Substitutions in a minibinder against a Hydrogenophaga Hpt domain-containing protein

The target is an Hpt domain-containing protein from Hydrogenophaga, or possibly one domain of it: MQLIDHATLNELREALGDELDGIVKLYVDGLPEQSAHLVALLSASDWVALRRTAHSLKGSSISMGAEQLGALAAQIEKLAATGMGSTELDTAVARVAALALETANAYVESGWVRT

The starting minibinder is: MSALDKALEAFKKFLEDEDKFEDLAEDAEDAAKEDPSSRVKALLTVVKVYAIAGGDLSDDLKKKLKKAMKKLLETAAQ

Computed backbone of the complex, before any changes:
């Protein structure tokens, strides 16, 4: 499975034209902070905020064609909704930083991030 | 009034007051449920990316987001 659904991004390019460039950059540049935020919320045992943050990452990732990162965020959202910690939740949150980095790099290497 | 028209009005209010973002996000979600066009998907994408950027966007990034949303709304009026 590819990290990025290029068909999704092609549809966005058709609708947004050159304005897509800013949207891609904003999303990609924000991934490290989103990862760090999930880790901090897990450490604080703030399940409500963890669920909400994961929900937002899921929605933006699916919309940007980052299906694998979206799926991981959806897993975190579902586990946080139980209102308690778990080893599964810890593992999923620990994985998000690496997957977010891989995803950001894929946008750059595929030429979607313009400098 | 269509769901897209409601999203257009919410966007205009958001341009004047960033506290209106949640109203825009709700109207964009509703528009996407009614109209699966690429233009409405793009509107929803812009809204969702704005939501994850956090509250401390640079003025430059805020301008880029508002330009993208304005372009989509101008195209939708056709």
């Amino acid at each position: 499975m590819q990290l990025i659904d290029h068909a999704t991004l092609n549809e966005l390019r058709e609708a947004l034209g050159d304005e897509l460039d800013g949207i891609v950059k904003l999303y990609v540049d924000g991934l490290p902070e989103q990862s760090a935020h999930l880790v901090a919320l897990l450490s604080a045992s703030d399940w409500v905020a963890l669920r909400r943050t994961a929900h937002s990452l899921k929605g933006s990732s699916i919309s940007m064609g980052a299906e694998q990162l979206g799926a991981l965020a959806a897993q975190i959202e579902k586990l946080a909704a139980t209102g308690m910690g778990s080893t599964e939740l810890d593992t999923a949150v620990a994985r998000v930083a690496a997957l977010a980095l891989e995803t950001a790099n894929a946008y750059v290497e595929s030429g979607w991030v313009r400098t | 009034m269509s769901a897209l028209d409601k999203a257009l009005e919410a966007f205009k209010k958001f341009l004047e007051d960033e506290d209106k973002f949640e109203d825009l996000a709700e109207d964009a979600e509703d528009a996407a449920k009614e109209d699966p066009s690429s233009r409405v998907k793009a509107l929803l994408t812009v809204v969702k990316v704005y939501a994850i950027a956090g509250g401390d966007l640079s003025d430059d990034l805020k301008k880029k987001l508002k330009k993208a949303m304005k372009k989509l709304l101008e195209t939708a009026a056709q």

All structures and outcomes below are computed predictions, and none has been tested by experiment.

Trial 1 introduces p.Leu65Arg and p.Ala68Phe in binder helix 4, where Leu65 rests against target Leu26 and Ala68 grazes target Leu16 and Glu19. The variant is far less likely to bind, by the model, so the starting sequence remains the working design. No reliable placement on the target emerges. A charge beside a leucine or a large ring in a tight space could be responsible.

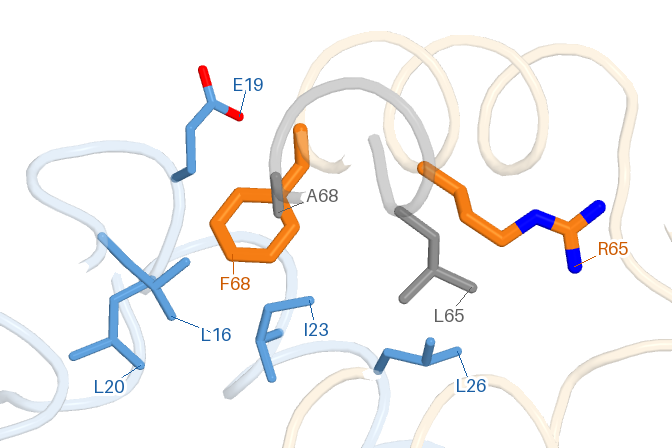
The p.Leu65Arg and p.Ala68Phe variant is overlaid on the earlier pose, with old side chains gray, new ones orange and target residues, including Leu16, Glu19 and Leu26, blue. In every panel, a dashed line is a polar contact in that particular model; the text follows the consensus of the predictions, so the two can differ.

Trial 2 pairs p.Ala42Glu in helix 3 with p.Leu61Asn in helix 4. Ala42 lies against target Leu16, and Leu61 brushes target Leu26. Predicted binding is much weaker, and both are discarded. The model cannot position this variant with confidence, possibly because a longer, charged side chain at 42 fits poorly against the target's leucine.

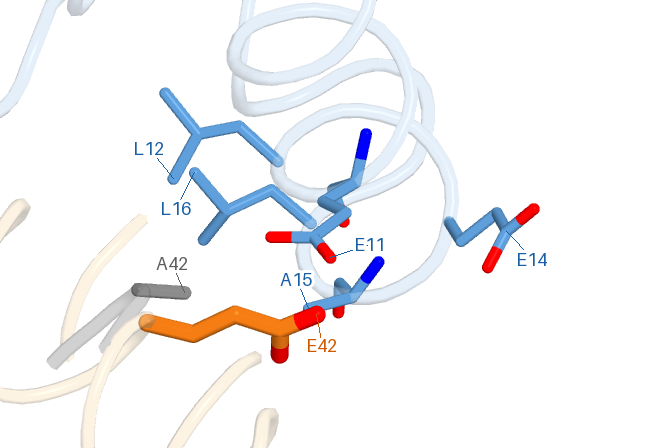
The p.Ala42Glu substitution is overlaid on the earlier pose near target Leu12, Ala15 and Leu16.

Trial 3 makes p.Ser38Pro and p.Ile52Met in helix 3. Ser38 lightly contacts target Glu11 and Ala15, while Ile52 sits against target Tyr27, Gln34, Ser56 and Ser60. The modelled interface improves, and both enter the working design. Pro38 keeps the serine's light contacts, Met52 exchanges target Ser56 for Gly30, and binder Lys41 gains a salt bridge to target Glu11. Flexible methionine may follow this surface better, or proline may steady the start of the helix.

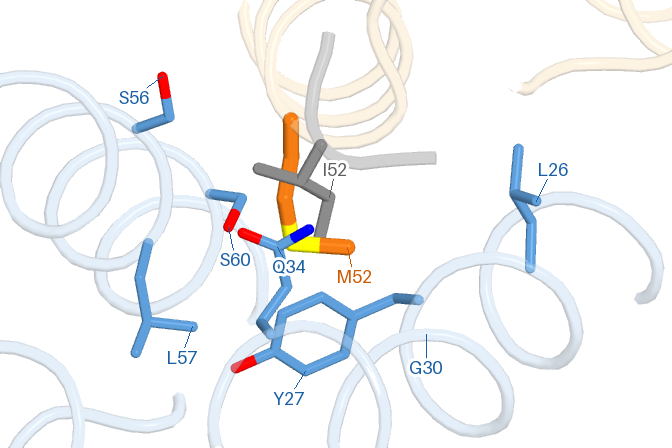
The p.Ile52Met site is shown with target Tyr27, Gly30, Gln34 and Ser60.

Trial 4 combines p.Leu57Phe, in a binder loop, with p.Leu61Met. Binder Leu57 leans on target Leu26, which Leu61 only just reaches. Predicted binding is about the same, and neither is kept. Phe57 has no lasting contact and Met61 stays marginal, suggesting that the loop contact contributes little.

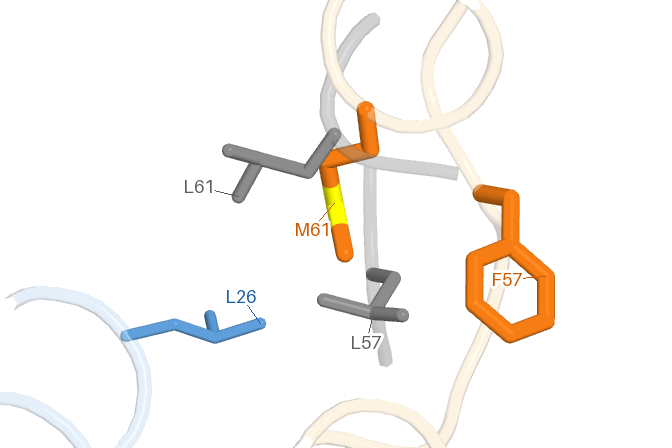
Target Leu26 appears with p.Leu57Phe and p.Leu61Met.

Trial 5 tests p.Ala51Asp in helix 3 with p.Leu61Ser. The old residues make faint contact with target Ser56 and Leu26, respectively. The pair is predicted to boost binding and is carried forward. Asp51 hydrogen-bonds to target Ser56, and Ser61 settles against target Leu26, which binder Val49 releases. A carboxylate is a good partner for a serine hydroxyl, although either substitution could account for the gain.

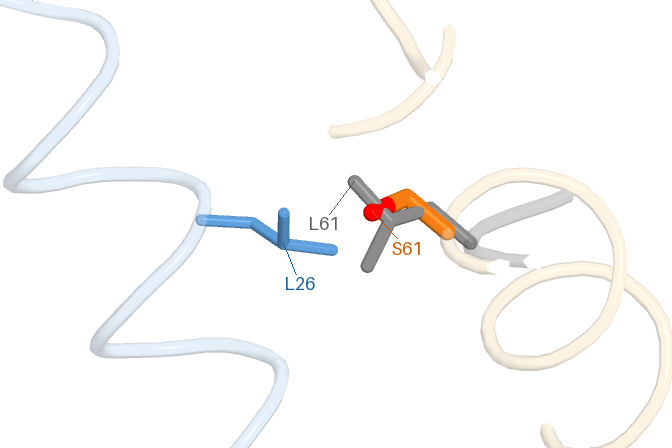
The p.Leu61Ser site is shown beside target Leu26.

Trial 6 brings together p.Leu44Lys and p.Lys48Asp in helix 3 and p.Ala68Gly in helix 4. Leu44 has no stable target contact, Lys48 lies across target Gly59 and Ser60, and Ala68 skims target Leu16 and Glu19. The predicted effect is negative, and all three are dropped. Asp48 keeps the lysine's contacts and hydrogen-bonds to target Ser63, which Lys44 grazes, while Gly68 loses touch with the target. These contacts do not readily explain the decline, but glycine may destabilize helix 4.

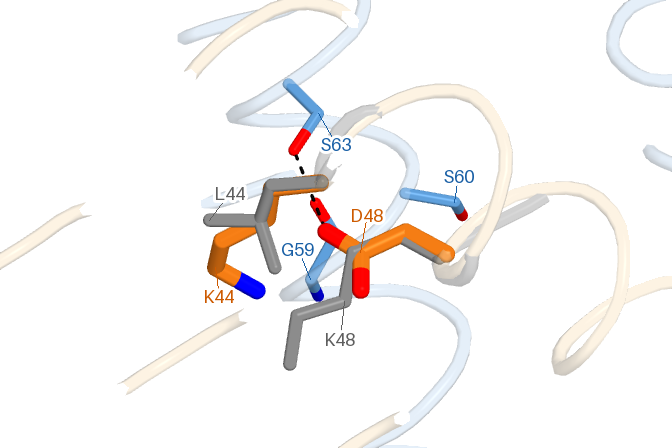
Target Gly59, Ser60 and Ser63 appear with p.Leu44Lys and p.Lys48Asp.

Trial 7 repeats p.Leu44Lys alongside p.Lys64Thr in helix 4. Neither old residue consistently meets the target. The modelled interface is about as good as before, so the working design stands. Lys44 makes no lasting contact, and Thr64 fits against target Gly22 and Leu26 without evident net benefit.

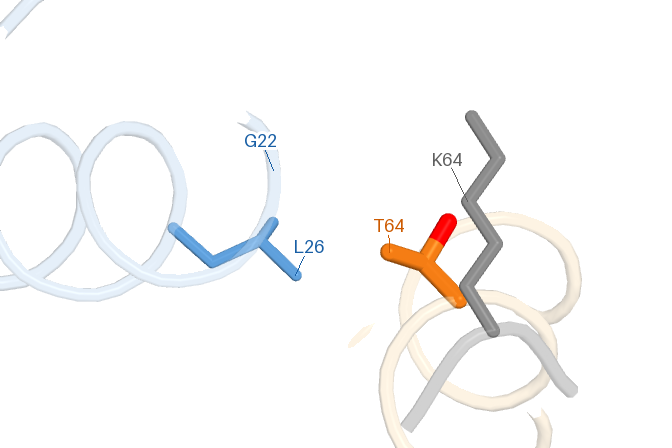
The p.Lys64Thr site is shown with target Gly22 and Leu26.

Trial 8 couples p.Lys64Thr with p.Thr45Ala in helix 3, where Thr45 contacts target Leu12, Ser63 and Met64. By the model, this variant is more likely to bind, and it becomes the working design. Ala45 retains target Leu12 and Ser63, and Thr64 brushes target Leu26. Binder Pro38 and Val49 gain contact with target Glu14 and Leu26, respectively. Given trial 7, alanine is the likelier contributor, perhaps because a small, helix-favoring residue seats helix 3 better.

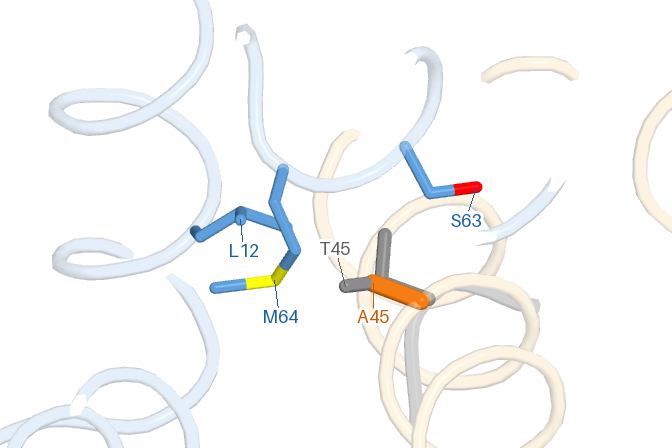
Target Leu12, Ser63 and Met64 are drawn around p.Thr45Ala.

Trial 9 makes p.Asp5Glu in helix 1 and p.Thr75Leu in helix 4, both at positions without regular target contact. The predicted effect is neutral, and neither is adopted. The new side chains also stay off the interface, which probably explains the result.

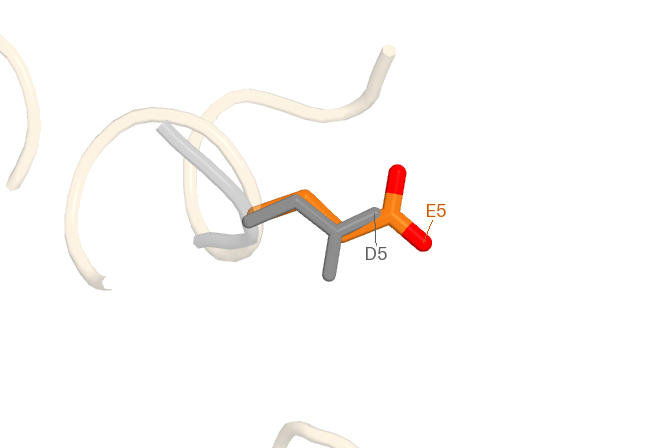
The p.Asp5Glu site is shown, with no target residue near enough to draw.

Trial 10 joins p.Asp51Leu to the loop substitution p.Asp56Glu. Asp51 hydrogen-bonds to target Ser56, and binder Asp56 sits near the like charge of target Glu33. The modelled interface deteriorates sharply, and the pair is rejected. Leu51 merely grazes target Ser56 and Glu56 has no stable partner, though binder Thr64 and Ala68 gain contacts. Losing the polar pairing at 51 is a plausible cause, but an effect of the loop change cannot be excluded.

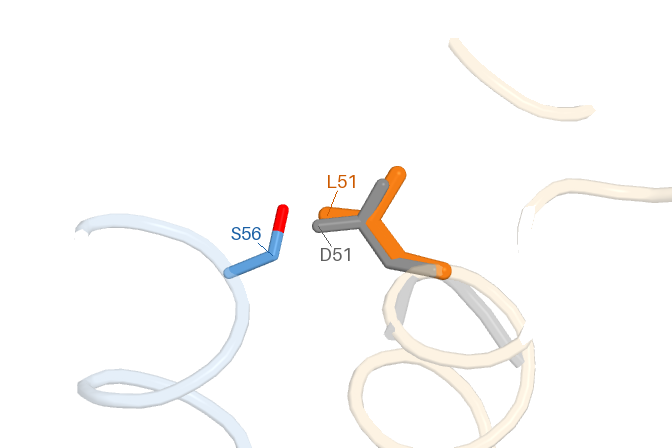
The p.Asp51Leu site is shown beside target Ser56.

Trial 11 applies p.Lys48Ile and, in helix 4, p.Lys67Leu. Lys48 covers target Gly59 and Ser60, and Lys67 just reaches target Glu19. The pair is predicted to diminish binding greatly and is not kept. Ile48 holds the same contacts and Leu67 has none that persists, but the binder loses its hydrogen bond to target Ser56, along with the contacts of Val49 with target Tyr27 and Pro38 with target Glu14. A branched, nonpolar residue against this polar patch may shift helix 3.

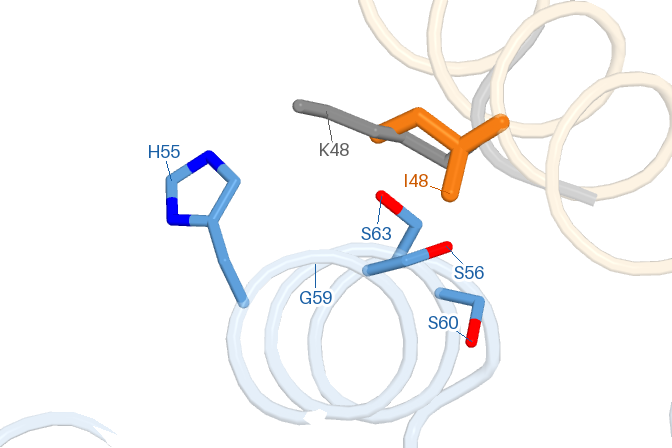
Target Ser56, Gly59, Ser60 and Ser63 appear with p.Lys48Ile.

Trial 12 places p.Ser61Asp and p.Leu72Ile in helix 4, where Ser61 meets target Leu26 and Leu72 rests on target Ala15 and Leu16. Predicted binding is essentially unchanged, and the working design stays. Asp61 keeps target Leu26, Ile72 keeps only target Leu16, and binder Lys67 forms a salt bridge with target Glu19. Small gains and losses may cancel.

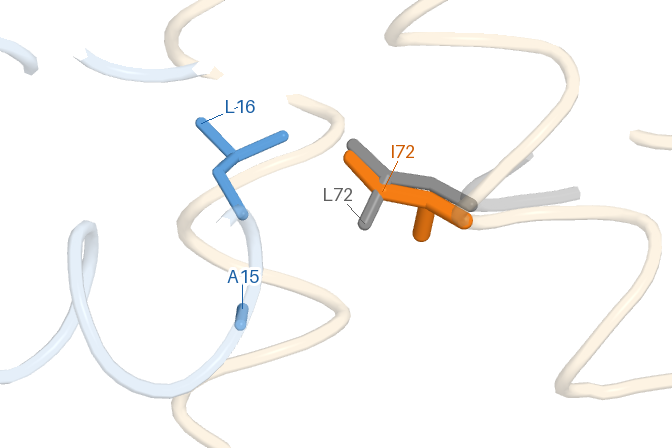
The p.Leu72Ile site is shown with target Ala15 and Leu16.

Trial 13 combines p.Leu72Ile, again beside target Ala15 and Leu16, with p.Lys41Ile in helix 3, where Lys41 pairs with target Glu11. Predicted binding is weaker, and both are set aside. Ile41 only skims target Glu11 and Leu12, and Ile72 again gives up target Ala15. Since p.Leu72Ile is tolerated in trial 12, the lost salt bridge at 41 is the likelier cause.

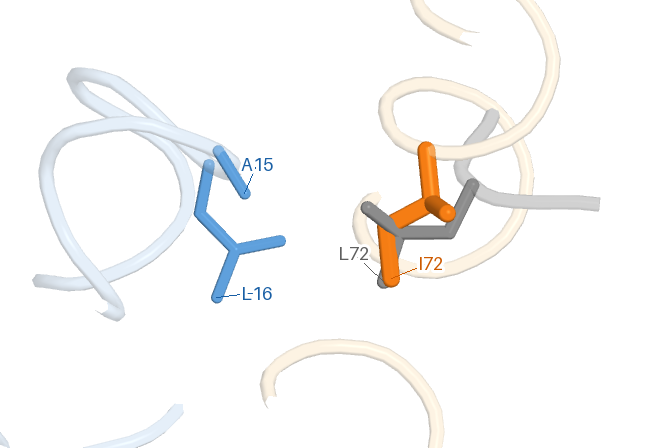
Target Ala15 and Leu16 are drawn beside p.Leu72Ile in this variant.

Trial 14 introduces p.Lys13Asp in helix 1, p.Ala53Leu in helix 3 and p.Lys67Asp. In the working design, Lys13 and Ala53 lack consistent contacts, and Lys67 brushes target Glu19. The predicted effect is positive, and all three are retained. Leu53 reaches target Leu26, while neither aspartate engages the target. Binder Lys48, Met52 and Thr64 gain contact with target Ser63, Leu57 and Leu26, respectively, as Val46 releases target Leu16 and Val49 target Leu26. Better hydrophobic cover of that last leucine is a reasonable explanation, though the charge changes may also matter.

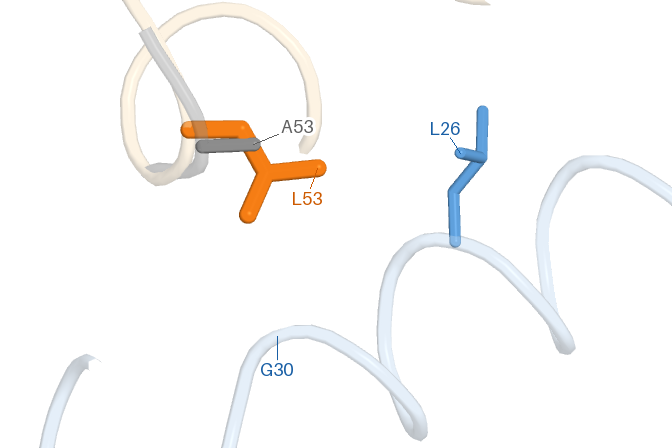
The p.Ala53Leu site is shown with target Leu26 and Gly30.

Trial 15 tests p.Asp51Asn with p.Asp67Pro. Asp51 hydrogen-bonds to target Ser56, and Asp67 has no regular partner. The model rates the variant much less likely to bind, and it is discarded. Asn51 preserves the hydrogen bond and Pro67 meets target Glu19, but binder Met52 loses target Leu57 and Ser61 loses target Leu26. Proline may distort helix 4 from within, and the charge at 51 could count as well.

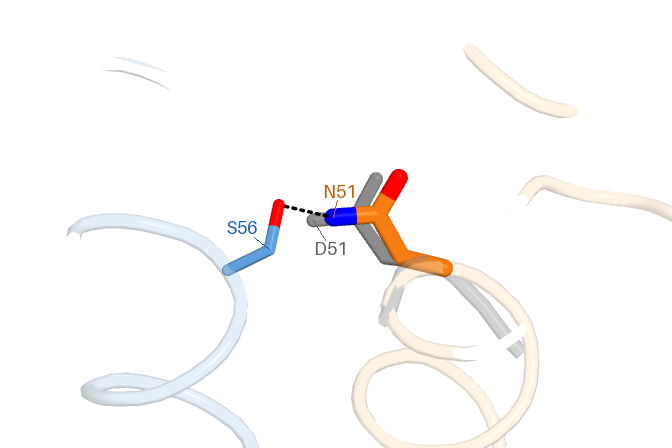
Target Ser56 appears beside p.Asp51Asn.

Trial 16 makes p.Ala42Arg and p.Asp56Glu. Ala42 sits against target Leu16, and Asp56 lies near target Glu33. The predicted effect is strongly negative, so neither is kept, and no dependable bound arrangement is found. Together with trial 2, this suggests little room for a long, charged residue at 42, although p.Asp56Glu also accompanies the large decline in trial 10.

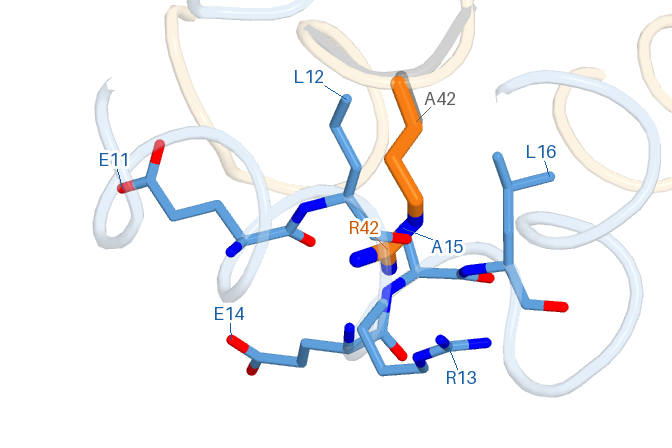
The p.Ala42Arg substitution is overlaid on the earlier pose near target Leu12, Ala15 and Leu16.

Trial 17 combines p.Lys48Asp, p.Asp67Lys and p.Thr75Leu. Lys48 spans target Gly59, Ser60 and Ser63, while the other two lack stable contacts. The variant is about equally likely to bind, by the model, and is not adopted. Asp48 keeps those contacts and hydrogen-bonds to target Ser63, Lys67 forms a salt bridge with target Glu19, and Leu75 stays clear. The new polar interactions may only repay the cost of displacing water.

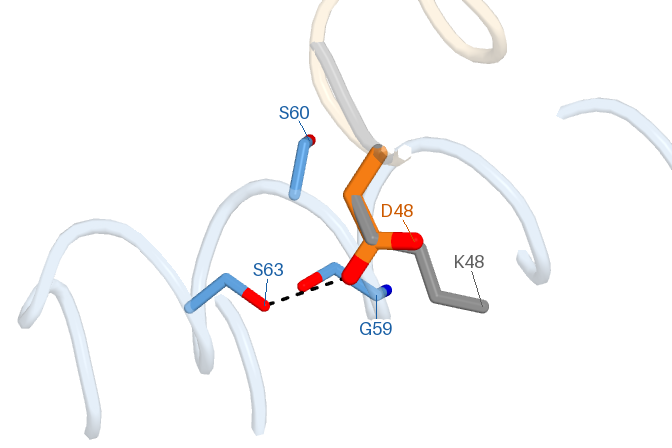
The p.Lys48Asp site is shown with target Gly59, Ser60 and Ser63.

Trial 18 pairs p.Lys48Asp, over the same target patch, with p.Thr64Val, where Thr64 contacts target Leu26. Predicted binding holds level, and the working design is unchanged. Asp48 again hydrogen-bonds to target Ser63, and Val64 lies against target Gly22 and Leu26. Neither the positive charge at 48 nor the hydroxyl at 64 appears essential.

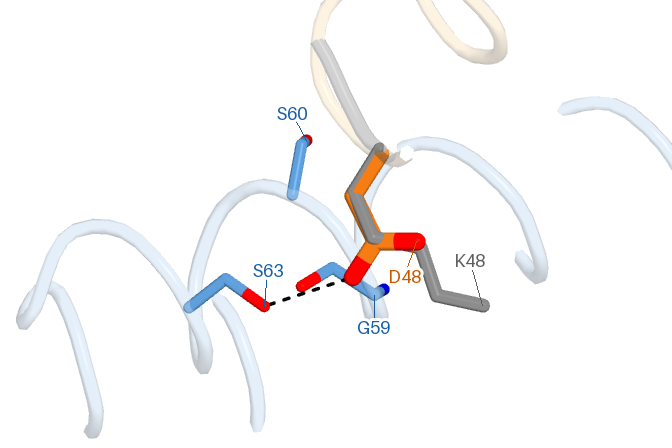
Target Gly59, Ser60 and Ser63 are drawn beside p.Lys48Asp in this variant.

The best design overall is that of trial 14, with a confidently modelled interface and far stronger predicted binding than the start. It carries p.Lys13Asp, p.Ser38Pro, p.Thr45Ala, p.Ala51Asp, p.Ile52Met, p.Ala53Leu, p.Leu61Ser, p.Lys64Thr and p.Lys67Asp.

Its sequence is: MSALDKALEAFKDFLEDEDKFEDLAEDAEDAAKEDPSPRVKALLAVVKVYDMLGGDLSDDSKKTLKDAMKKLLETAAQ

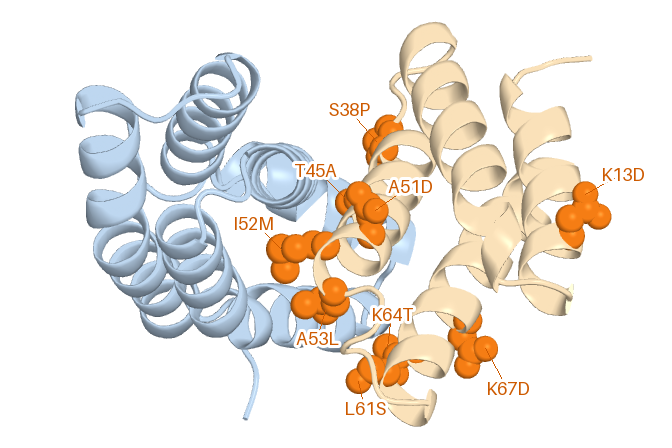
The final complex is shown with the target pale blue, the binder pale orange and side chains that differ from the start as orange spheres.

The predictions favor an interface carried by binder helix 3 and supported by helix 4, though each preference is inferred from substitutions made in groups. Helix 3 does best with small residues at 42 and 45, against target Leu16, Leu12 and Ser63, and with proline at 38, beside target Glu11 and Glu14. Nonpolar Val46, Val49 and Met52 cover target Ile23, Tyr27, Met64 and Leu57. The favored polar partners are lysine at 41 for target Glu11 and aspartate at 51 for target Ser56, while position 48 accepts lysine or aspartate. Binder Leu53, Ser61, Thr64 and Leu65 surround target Leu26, with some latitude at 61 and 64, and an aliphatic residue at 72 covers target Leu16.

The predictions disfavor variants with long, charged residues at 42, nonpolar replacements at 41, 48 or 51, arginine at 65 together with phenylalanine at 68, glutamate at 56, or glycine or proline within helix 4. An added hydrogen bond or salt bridge does not by itself ensure stronger predicted binding.